# Fitting a minibinder to an MPN domain protein

A patch of isoleucines bordered by charged side chains poses two chemical problems at once. A binder has to cover branched, greasy surfaces while accommodating polar groups that are costly to separate from water. This site, on an MPN domain-containing protein from Xenorhabdus bovienii, has arginine and lysine on one side and loops bearing asparagine and aspartate on the other.

Target sequence: MKSGSVPFGAGVYLMKSKIMLDKLAKQTPNLIIEKAIEIMDKKIKKYDFFVSGPDDIRTWLRLNYEQKEREVFGIILLNNTNAILHTEYMFFGTIDRVSVYSREIIKLIIQKNAAFIILVHNHPAGDPKPSDADVEITKKINDAVSLIDVKLVDHLIVGNNDIFSFSERGLLKK

Starting minibinder, 66 residues: SALERELAKFARTRDPEERMLIFAKIFLMAQRSGDKAHARRILERLLRLEPEGEFPEIVAEYLRSQ

Modelled complex:
């Protein structure tokens, strides 16, 4: 639990957040999760959520992907100042056809005029380590978006209480 | 210009996946161009070369909104 790094009146802000979370915890744990998602989604809608590194988005990733019972593959689109333009769950279940994924990803990129993308999916079994299929799909998508001058910044795999970053492990080629 | 070179490349490319990628690249370049009149002319020429489909419709909608 991090308590000090928020902008604007950090001590007061943290106190108000704790009071709200304590109240929600008396109701159900799911209400806390739902409220956190709502707050972050409002920031995204206003282009008020910027991504400088994995830690900026880690909480959002866990809230949106960690609890999924099946594999969900999604994308985060960024402009050239690292503001989030769009997020979307694109495919559900086992990843199977790279050419289908690439075309749908390119479509979103041109619709949103994205400069950068981040790929996300979860492993319901809990271990975020990529499979060979995960590595292969990542390479093919990276090759395709590079040809249109769009950067794949990272591919993040969400497991239980842990996130695997392709970028941190040197698995993304330029 | 870079837009003219990419459009010429599109015109001579037959592979569907390559055409999709070049199409997408042209549209991204056009949206980012400072010369909006030139970019619009390029996109109109692109639509004459590839008038139908999901990506052309995205470009057509963009042009109507400008």
């Amino acid at each position: 639990m991090k308590s000090g790094s928020v902008p604007f009146g950090a001590g007061v802000y943290l106190m108000k957040s704790k009071i709200m979370l304590d109240k929600l915890a008396k109701q159900t744990p799911n209400l806390i999760i739902e409220k956190a998602i709502e707050i972050m989604d409002k920031k995204i809608k206003k282009y008020d959520f910027f991504v400088s590194g994995p830690d900026d988005i880690r909480t959002w990733l866990r809230l949106n992907y960690e609890q999924k019972e099946r594999e969900v593959f999604g994308i985060i689109l960024l402009n050239n100042t690292n503001a989030i333009l769009h997020t979307e769950y694109m495919f559900f279940g086992t990843i199977d056809r790279v050419s289908v994924y690439s075309r749908e990803i390119i479509k979103l990129i041109i619709q949103k005029n994205a400069a950068f993308i981040i790929l996300v999916h979860n492993h319901p079994a809990g271990d975020p380590k990529p499979s060979d299929a995960d590595v292969e799909i990542t390479k093919k998508i990276n090759d395709a978006v590079s040809l249109i001058d769009v950067k794949l910044v990272d591919h993040l795999i969400v497991g239980n209480n842990d996130i695997f970053s392709f970028s941190e492990r040197g698995l993304l080629k330029k | 210009s870079a837009l003219e070179r990419e459009l010429a490349k599109f015109a001579r490319t037959r592979d569907p996946e390559e055409r999709m990628l070049i199409f997408a690249k042209i549209f991204l370049m056009a949206q980012r161009s400072g010369d909006k009149a030139h970019a619009r002319r390029i996109l109109e020429r692109l639509l004459r070369l590839e008038p139908e489909g999901e990506f052309p419709e995205i470009v057509a909608e963009y042009l109507r909104s400008q």

None of these binders was made or assayed, so every structure and outcome is a computed prediction.

In the starting model, the binder's helix 2 lay across the target's Ile106, Ile109, Ile110 and Ile148 and reached the neighboring loops. Helix 4 met the target helix running from Arg103 to Gln111. Each variant was built from, and compared with, the best design up to that point, called the baseline.

## The isoleucine patch and the loop beside it

Leu28His replaced a helix 2 leucine that nestled against the target's Ile109, Ile110, Asn113 and Ile148. The consequence was weaker predicted binding. Histidine hydrogen-bonded to the backbone of target Ala114 and touched Val150, while binder Arg32 gained loop contacts. However, binder Leu21 and Ala24 left target Ile148, and the salt bridge to target Asp149 broke. The new polar contacts probably could not repay those losses.

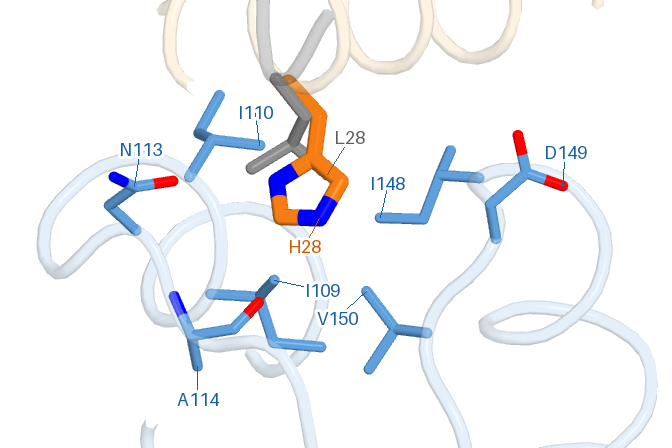
Leu28His, with the old side chain in gray, the new one in orange, and target residues including Ile109, Ile110, Ala114 and Ile148 in blue. In every panel, a dashed line is a polar contact in that particular model; the discussion ignores those that don't recur across predictions.

Phe55Tyr added a hydroxyl to the helix 4 ring that rested on the target's Arg103, Ile106, Lys107 and Ile110. The effect was a looser modelled hold. The binder took a different pose, with tyrosine against target Ile32 and Lys35, suggesting that the original site accommodated the hydroxyl poorly.

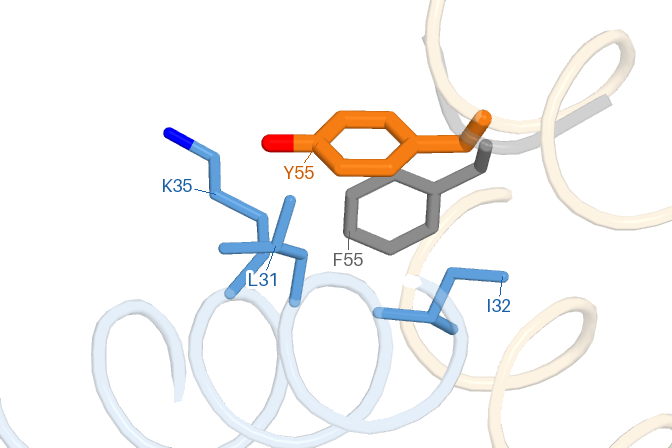
Phe55Tyr beside target Leu31, Ile32 and Lys35, with the baseline laid onto the variant's pose.

Arg32Lys changed a helix 2 arginine that hydrogen-bonded to the target's Asn113 and the backbone of Ala114. Binding dropped sharply, according to the model, and no reliable pose emerged. Since lysine kept the charge, arginine's reach and multiple hydrogen-bond donors were probably what mattered.

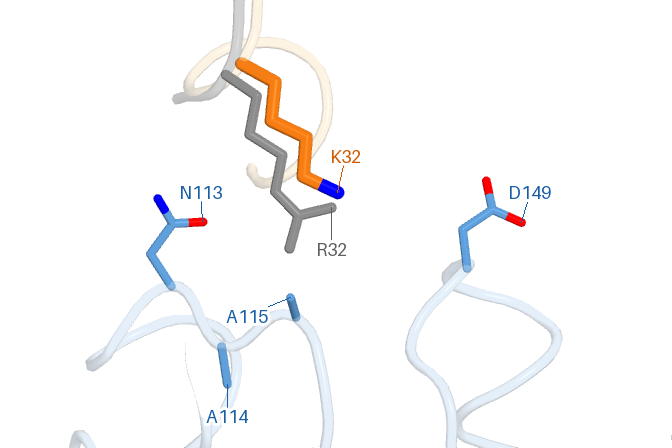
Arg32Lys near target Asn113, Ala114, Ala115 and Asp149.

Phe27His + Leu28Ala altered neighbors on helix 2, a phenylalanine lying on target Ile110 and the leucine in the isoleucine patch. With this pair, the predicted hold loosened greatly. The binder could not be placed with confidence. Both edits removed hydrophobic surface, so either could have been responsible.

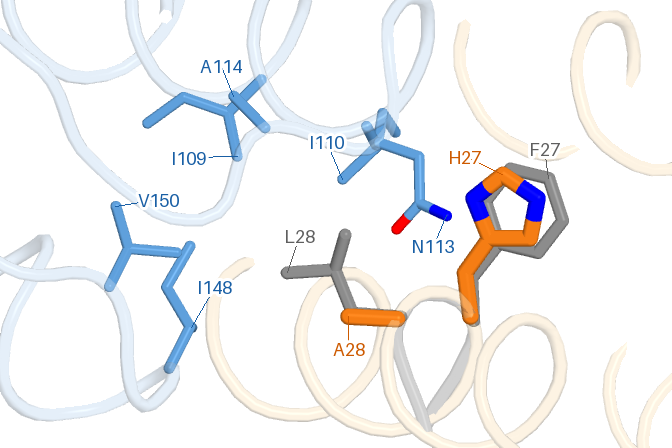
Phe27His + Leu28Ala laid onto the baseline pose, near target Ile109, Ile110 and Ile148.

Phe27Leu + Phe55Leu replaced both rings touching target Ile110, the second of which also met Arg103, Ile106 and Lys107. The result was weaker computed binding. Binder Leu27 still touched target Ile110, and Leu21 picked up target Leu147, but Leu55 reached only target Lys107. Reduced coverage at position 55 is a plausible cause, though the edits were not separated.

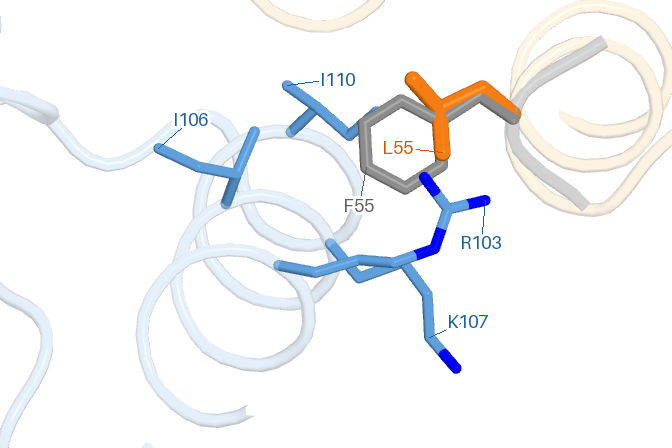
Phe55Leu with target Arg103, Ile106, Lys107 and Ile110.

## Around the target's Ile148, Asp149 and Asn113

Ala24Trp + Lys25Gln changed two helix 2 residues resting on target Ile148, with the lysine also forming a salt bridge to target Asp149. The modelled hold became far looser, with no convincing pose. Tryptophan may have crowded the interface, and glutamine lacked the charge to pair with aspartate.

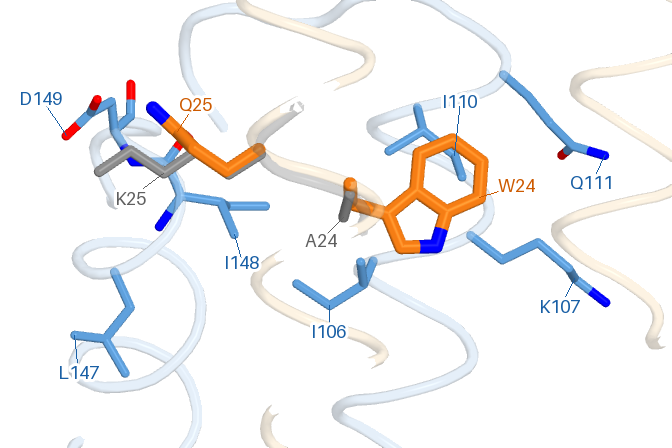
Ala24Trp + Lys25Gln laid onto the baseline pose, near target Ile106, Ile110, Ile148 and Asp149.

Lys25Tyr changed only that lysine, the partner of target Ile148 and Asp149. Predicted binding fell steeply, and the binder's position was uncertain. Lysine offers a flexible hydrocarbon stem and a charged tip, a combination that a rigid, neutral ring apparently could not replace.

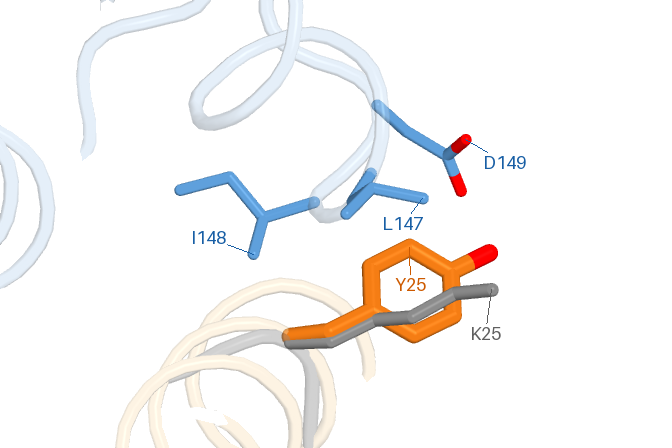
Lys25Tyr laid onto the baseline pose, beside target Leu147, Ile148 and Asp149.

Leu28Met put an unbranched chain where leucine had spanned target Ile109, Ile110, Asn113 and Ile148. With it, the computed hold loosened. Methionine kept all those partners except Ile148, which also lost contact with binder Leu21 and Ala24, and the bridge to target Asp149 disappeared. Leucine's shape may have helped seat this whole stretch of helix.

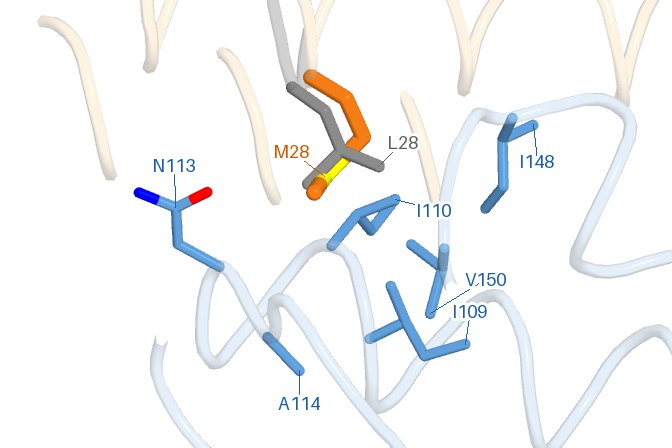
Leu28Met among target Ile109, Ile110, Asn113 and Ile148.

Leu28Ile + Ile58Val moved the branch point of that same leucine and shortened a helix 4 isoleucine touching target Lys107, Ile110 and Gln111. The consequence was much weaker predicted binding. Ile28 retained only target Ile110 and Ile148, while Val58 lost target Lys107. Contacts with target Ala144, Asp149 and Asn113 were lost elsewhere. Together, two conservative edits seem to have disturbed a close fit.

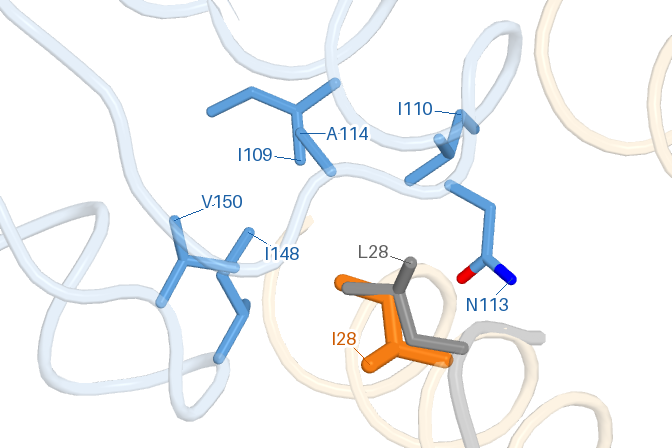
Leu28Ile with target Ile109, Ile110, Asn113 and Ile148.

Gln31Thr + Arg32Met replaced a helix 2 glutamine leaning on target Asn113 and the arginine bonded to that loop. The change left the modelled hold far looser. No dependable pose was found. Methionine cannot donate arginine's hydrogen bonds and threonine is less comfortable in helices, so both may have contributed.

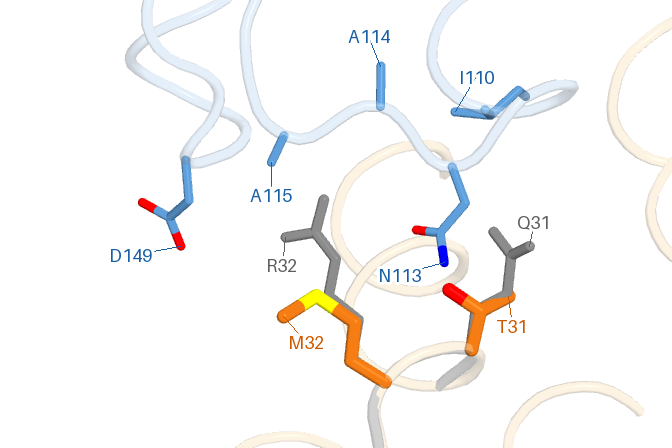
Gln31Thr + Arg32Met laid onto the baseline pose, near target Ile110, Asn113 and Ala114.

Lys25Ile put a purely hydrophobic residue where lysine had met target Ile148 and Asp149. Binding dropped in the model. The binder relocated, bringing Ile25 against target Thr59, Arg62 and Leu63. The salt bridge may have helped specify which surface it occupied.

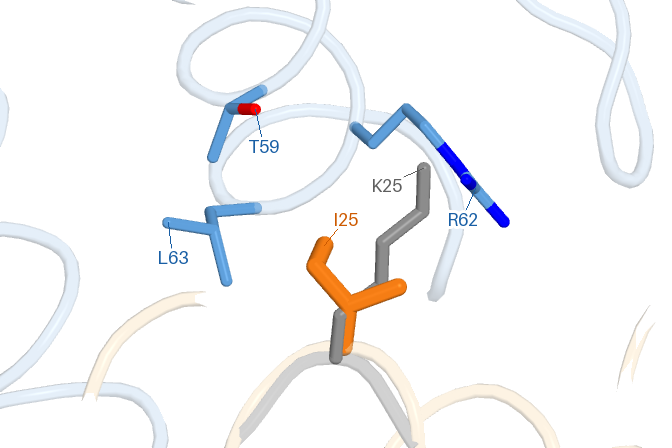
Lys25Ile beside target Thr59, Arg62 and Leu63, with the baseline laid onto the variant's pose.

## Where helix 4 meets the target

Glu54Ala removed a carboxylate that bridged to target Arg103 and Lys107 but also sat near the like-charged Glu104. With alanine, the predicted hold loosened greatly, and no clear pose remained. The salt bridges were probably worth much more than any relief from repulsion.

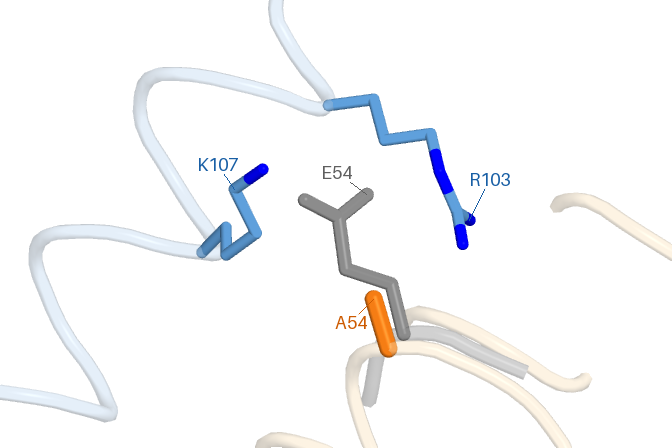
Glu54Ala opposite target Arg103 and Lys107.

Leu28Met + Phe55Gln changed the leucine in the isoleucine patch and the ring spanning target Arg103, Ile106, Lys107 and Ile110. The result was much weaker computed binding, without a trustworthy pose. Leu28Met alone had cost less, suggesting that a polar amide was a poor substitute for the ring.

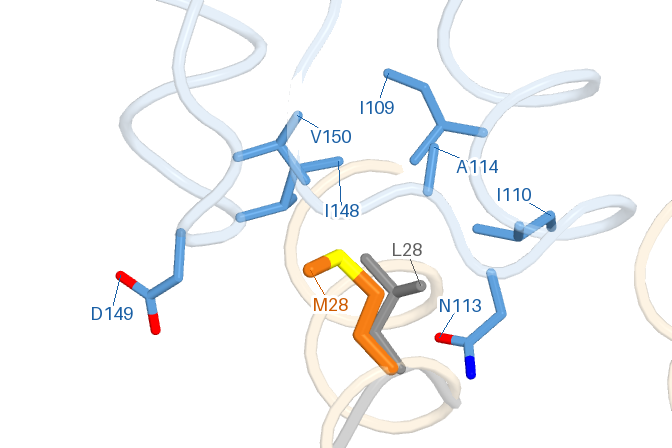
Leu28Met near target Ile109, Ile110 and Ile148, with the variant laid onto the baseline pose.

Ile58Gln introduced an amide where isoleucine had lain against target Lys107, Ile110 and Gln111. The effect was a looser predicted hold. In a different pose, glutamine hydrogen-bonded to the backbone of target Pro29, Leu31 and Ile32. The original site likely favored a nonpolar side chain here.

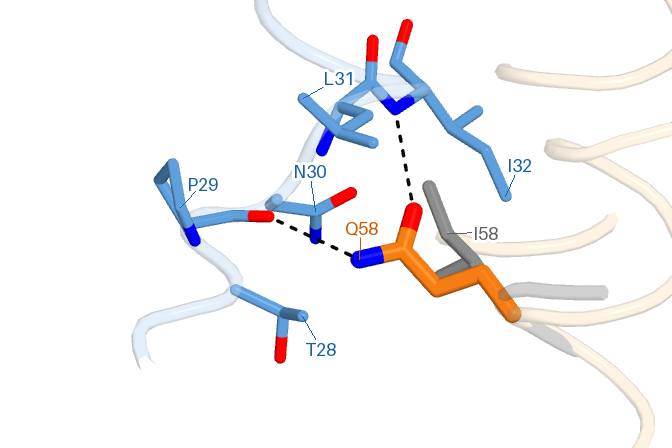
Ile58Gln beside target Pro29, Asn30, Leu31 and Ile32, with the baseline laid onto the variant's pose.

## The polar rim along helix 2

Lys25Arg + Gln31Arg replaced the lysine paired with target Asp149 and the glutamine touching target Asn113. Binding fell sharply, according to the model, which could not settle on a pose. Position 25 kept its charge, and there were no reliable contacts to explain the result.

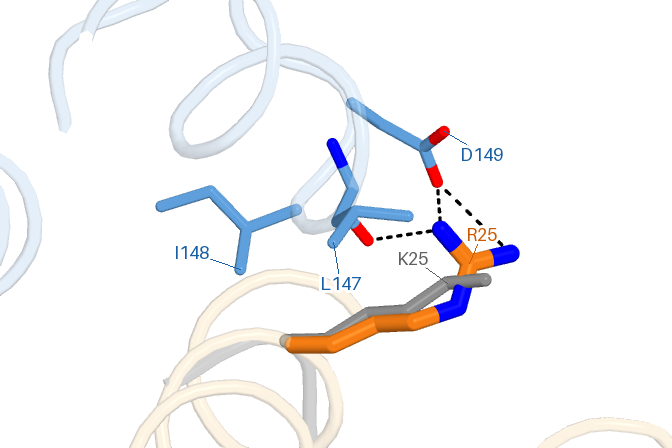
Lys25Arg with target Leu147, Ile148 and Asp149.

Glu6Gln + Gln31Arg neutralized a helix 1 glutamate with no consistent target contact and again replaced the glutamine beside target Asn113. With these edits, the predicted hold tightened, and both entered the baseline. Arg31 still touched Asn113 and added hydrogen bonds to the backbone of target Ile110 and Gln111, although binder Arg32 lost its bond to Asn113.

Arginine suits the exposed carbonyls at a helix end, which may explain the gain. Gln6 made no lasting contact, but an indirect contribution cannot be excluded. The result also cast suspicion on Lys25Arg in the previous variant.

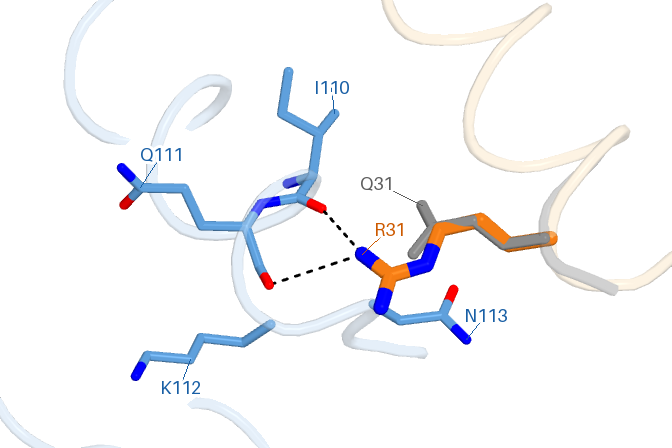
Gln31Arg alongside target Ile110, Gln111, Lys112 and Asn113.

Met20Glu changed a helix 2 methionine resting against target Arg103. The consequence was stronger predicted binding, and this edit was carried forward too. Glutamate preserved the packing and added a salt bridge to Arg103, while binder Ala24 eased away from target Ile148. Matching the arginine's charge likely outweighed that loss.

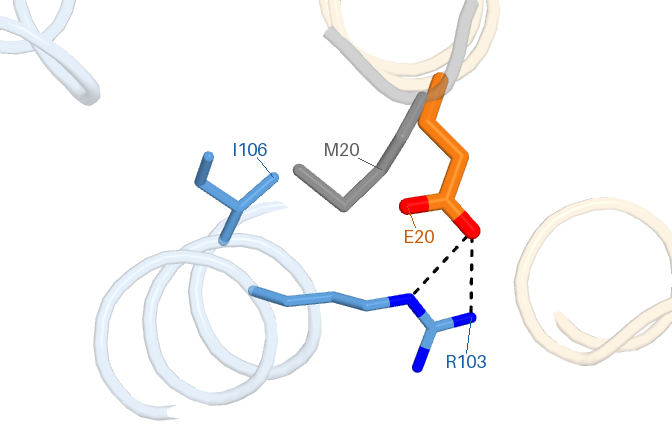
Met20Glu with target Arg103 and Ile106.

## The middle of helix 2 and its helix 4 neighbor

Ala24Val + Ile58Val enlarged an alanine that only grazed target Ile106, Ile110 and Ile148, and trimmed the isoleucine on target Lys107, Ile110 and Gln111. The modelled hold became far looser, and no credible pose emerged. Valine may have been too bulky at position 24, too short at 58, or unfavorable to either helix.

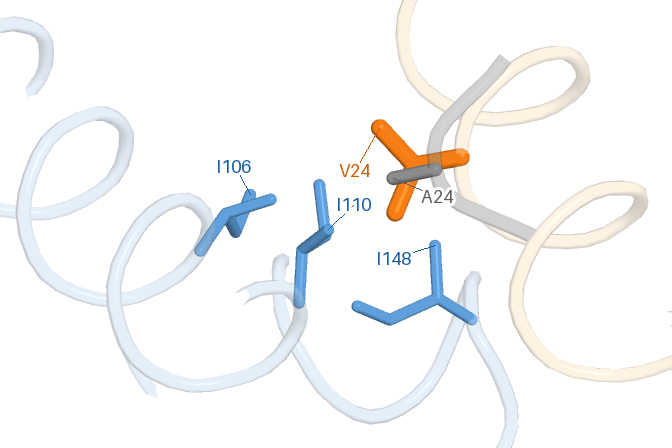
Ala24Val among target Ile106, Ile110 and Ile148.

Lys25Asn shortened and neutralized the side chain that lay along target Ile148 and paired with Asp149. Computed binding dropped steeply, leaving the binder's placement unresolved. Asparagine probably supplied neither the packing nor the charge attraction.

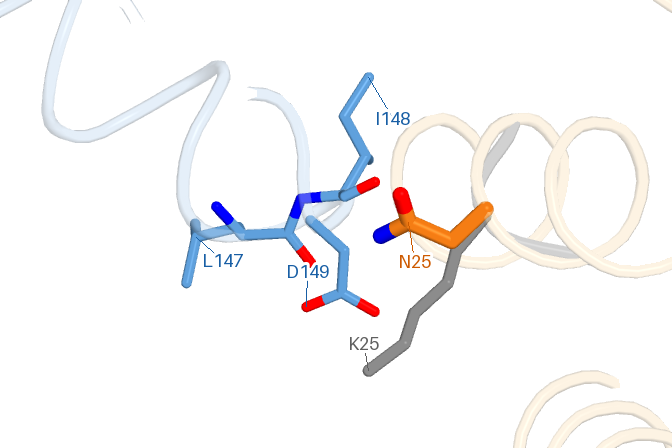
Lys25Asn laid onto the baseline pose, near target Leu147, Ile148 and Asp149.

## The whole interface

The best design carried Glu6Gln + Met20Glu + Gln31Arg. Its predicted binding was far better than the starting design's, and its interface was modelled with confidence.

Final sequence: SALERQLAKFARTRDPEERELIFAKIFLMARRSGDKAHARRILERLLRLEPEGEFPEIVAEYLRSQ

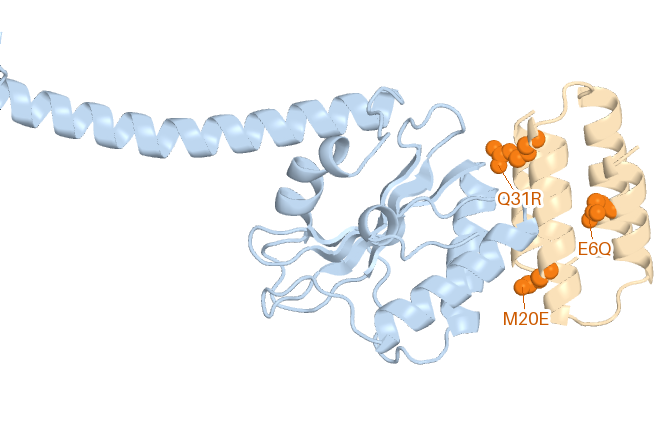
The final complex, with the target in pale blue, the binder in pale orange, and the side chains that differ from the start as orange spheres.

The predictions favor a closely fitted hydrophobic center: binder Leu21 on target Ile148, Leu28 among target Ile109, Ile110 and Ile148, and Phe27, Phe55 and Ile58 around target Ile110. Shape appears to count as much as greasiness, since even methionine at 28 and tyrosine at 55 fared worse. The case for Phe27 and a small residue at 24 rests on paired edits, and Leu21 was never varied.

Around that center, they favor complementary charges and backbone hydrogen bonds. Binder Glu20 pairs with target Arg103, Glu54 with target Arg103 and Lys107, and Lys25 with target Asp149. Arginines at binder positions 31 and 32 reach the backbone of target Ile110 and Ala114, respectively. The models argue against putting polar groups in the center, neutralizing positions 25 or 54, or treating lysine and arginine as interchangeable.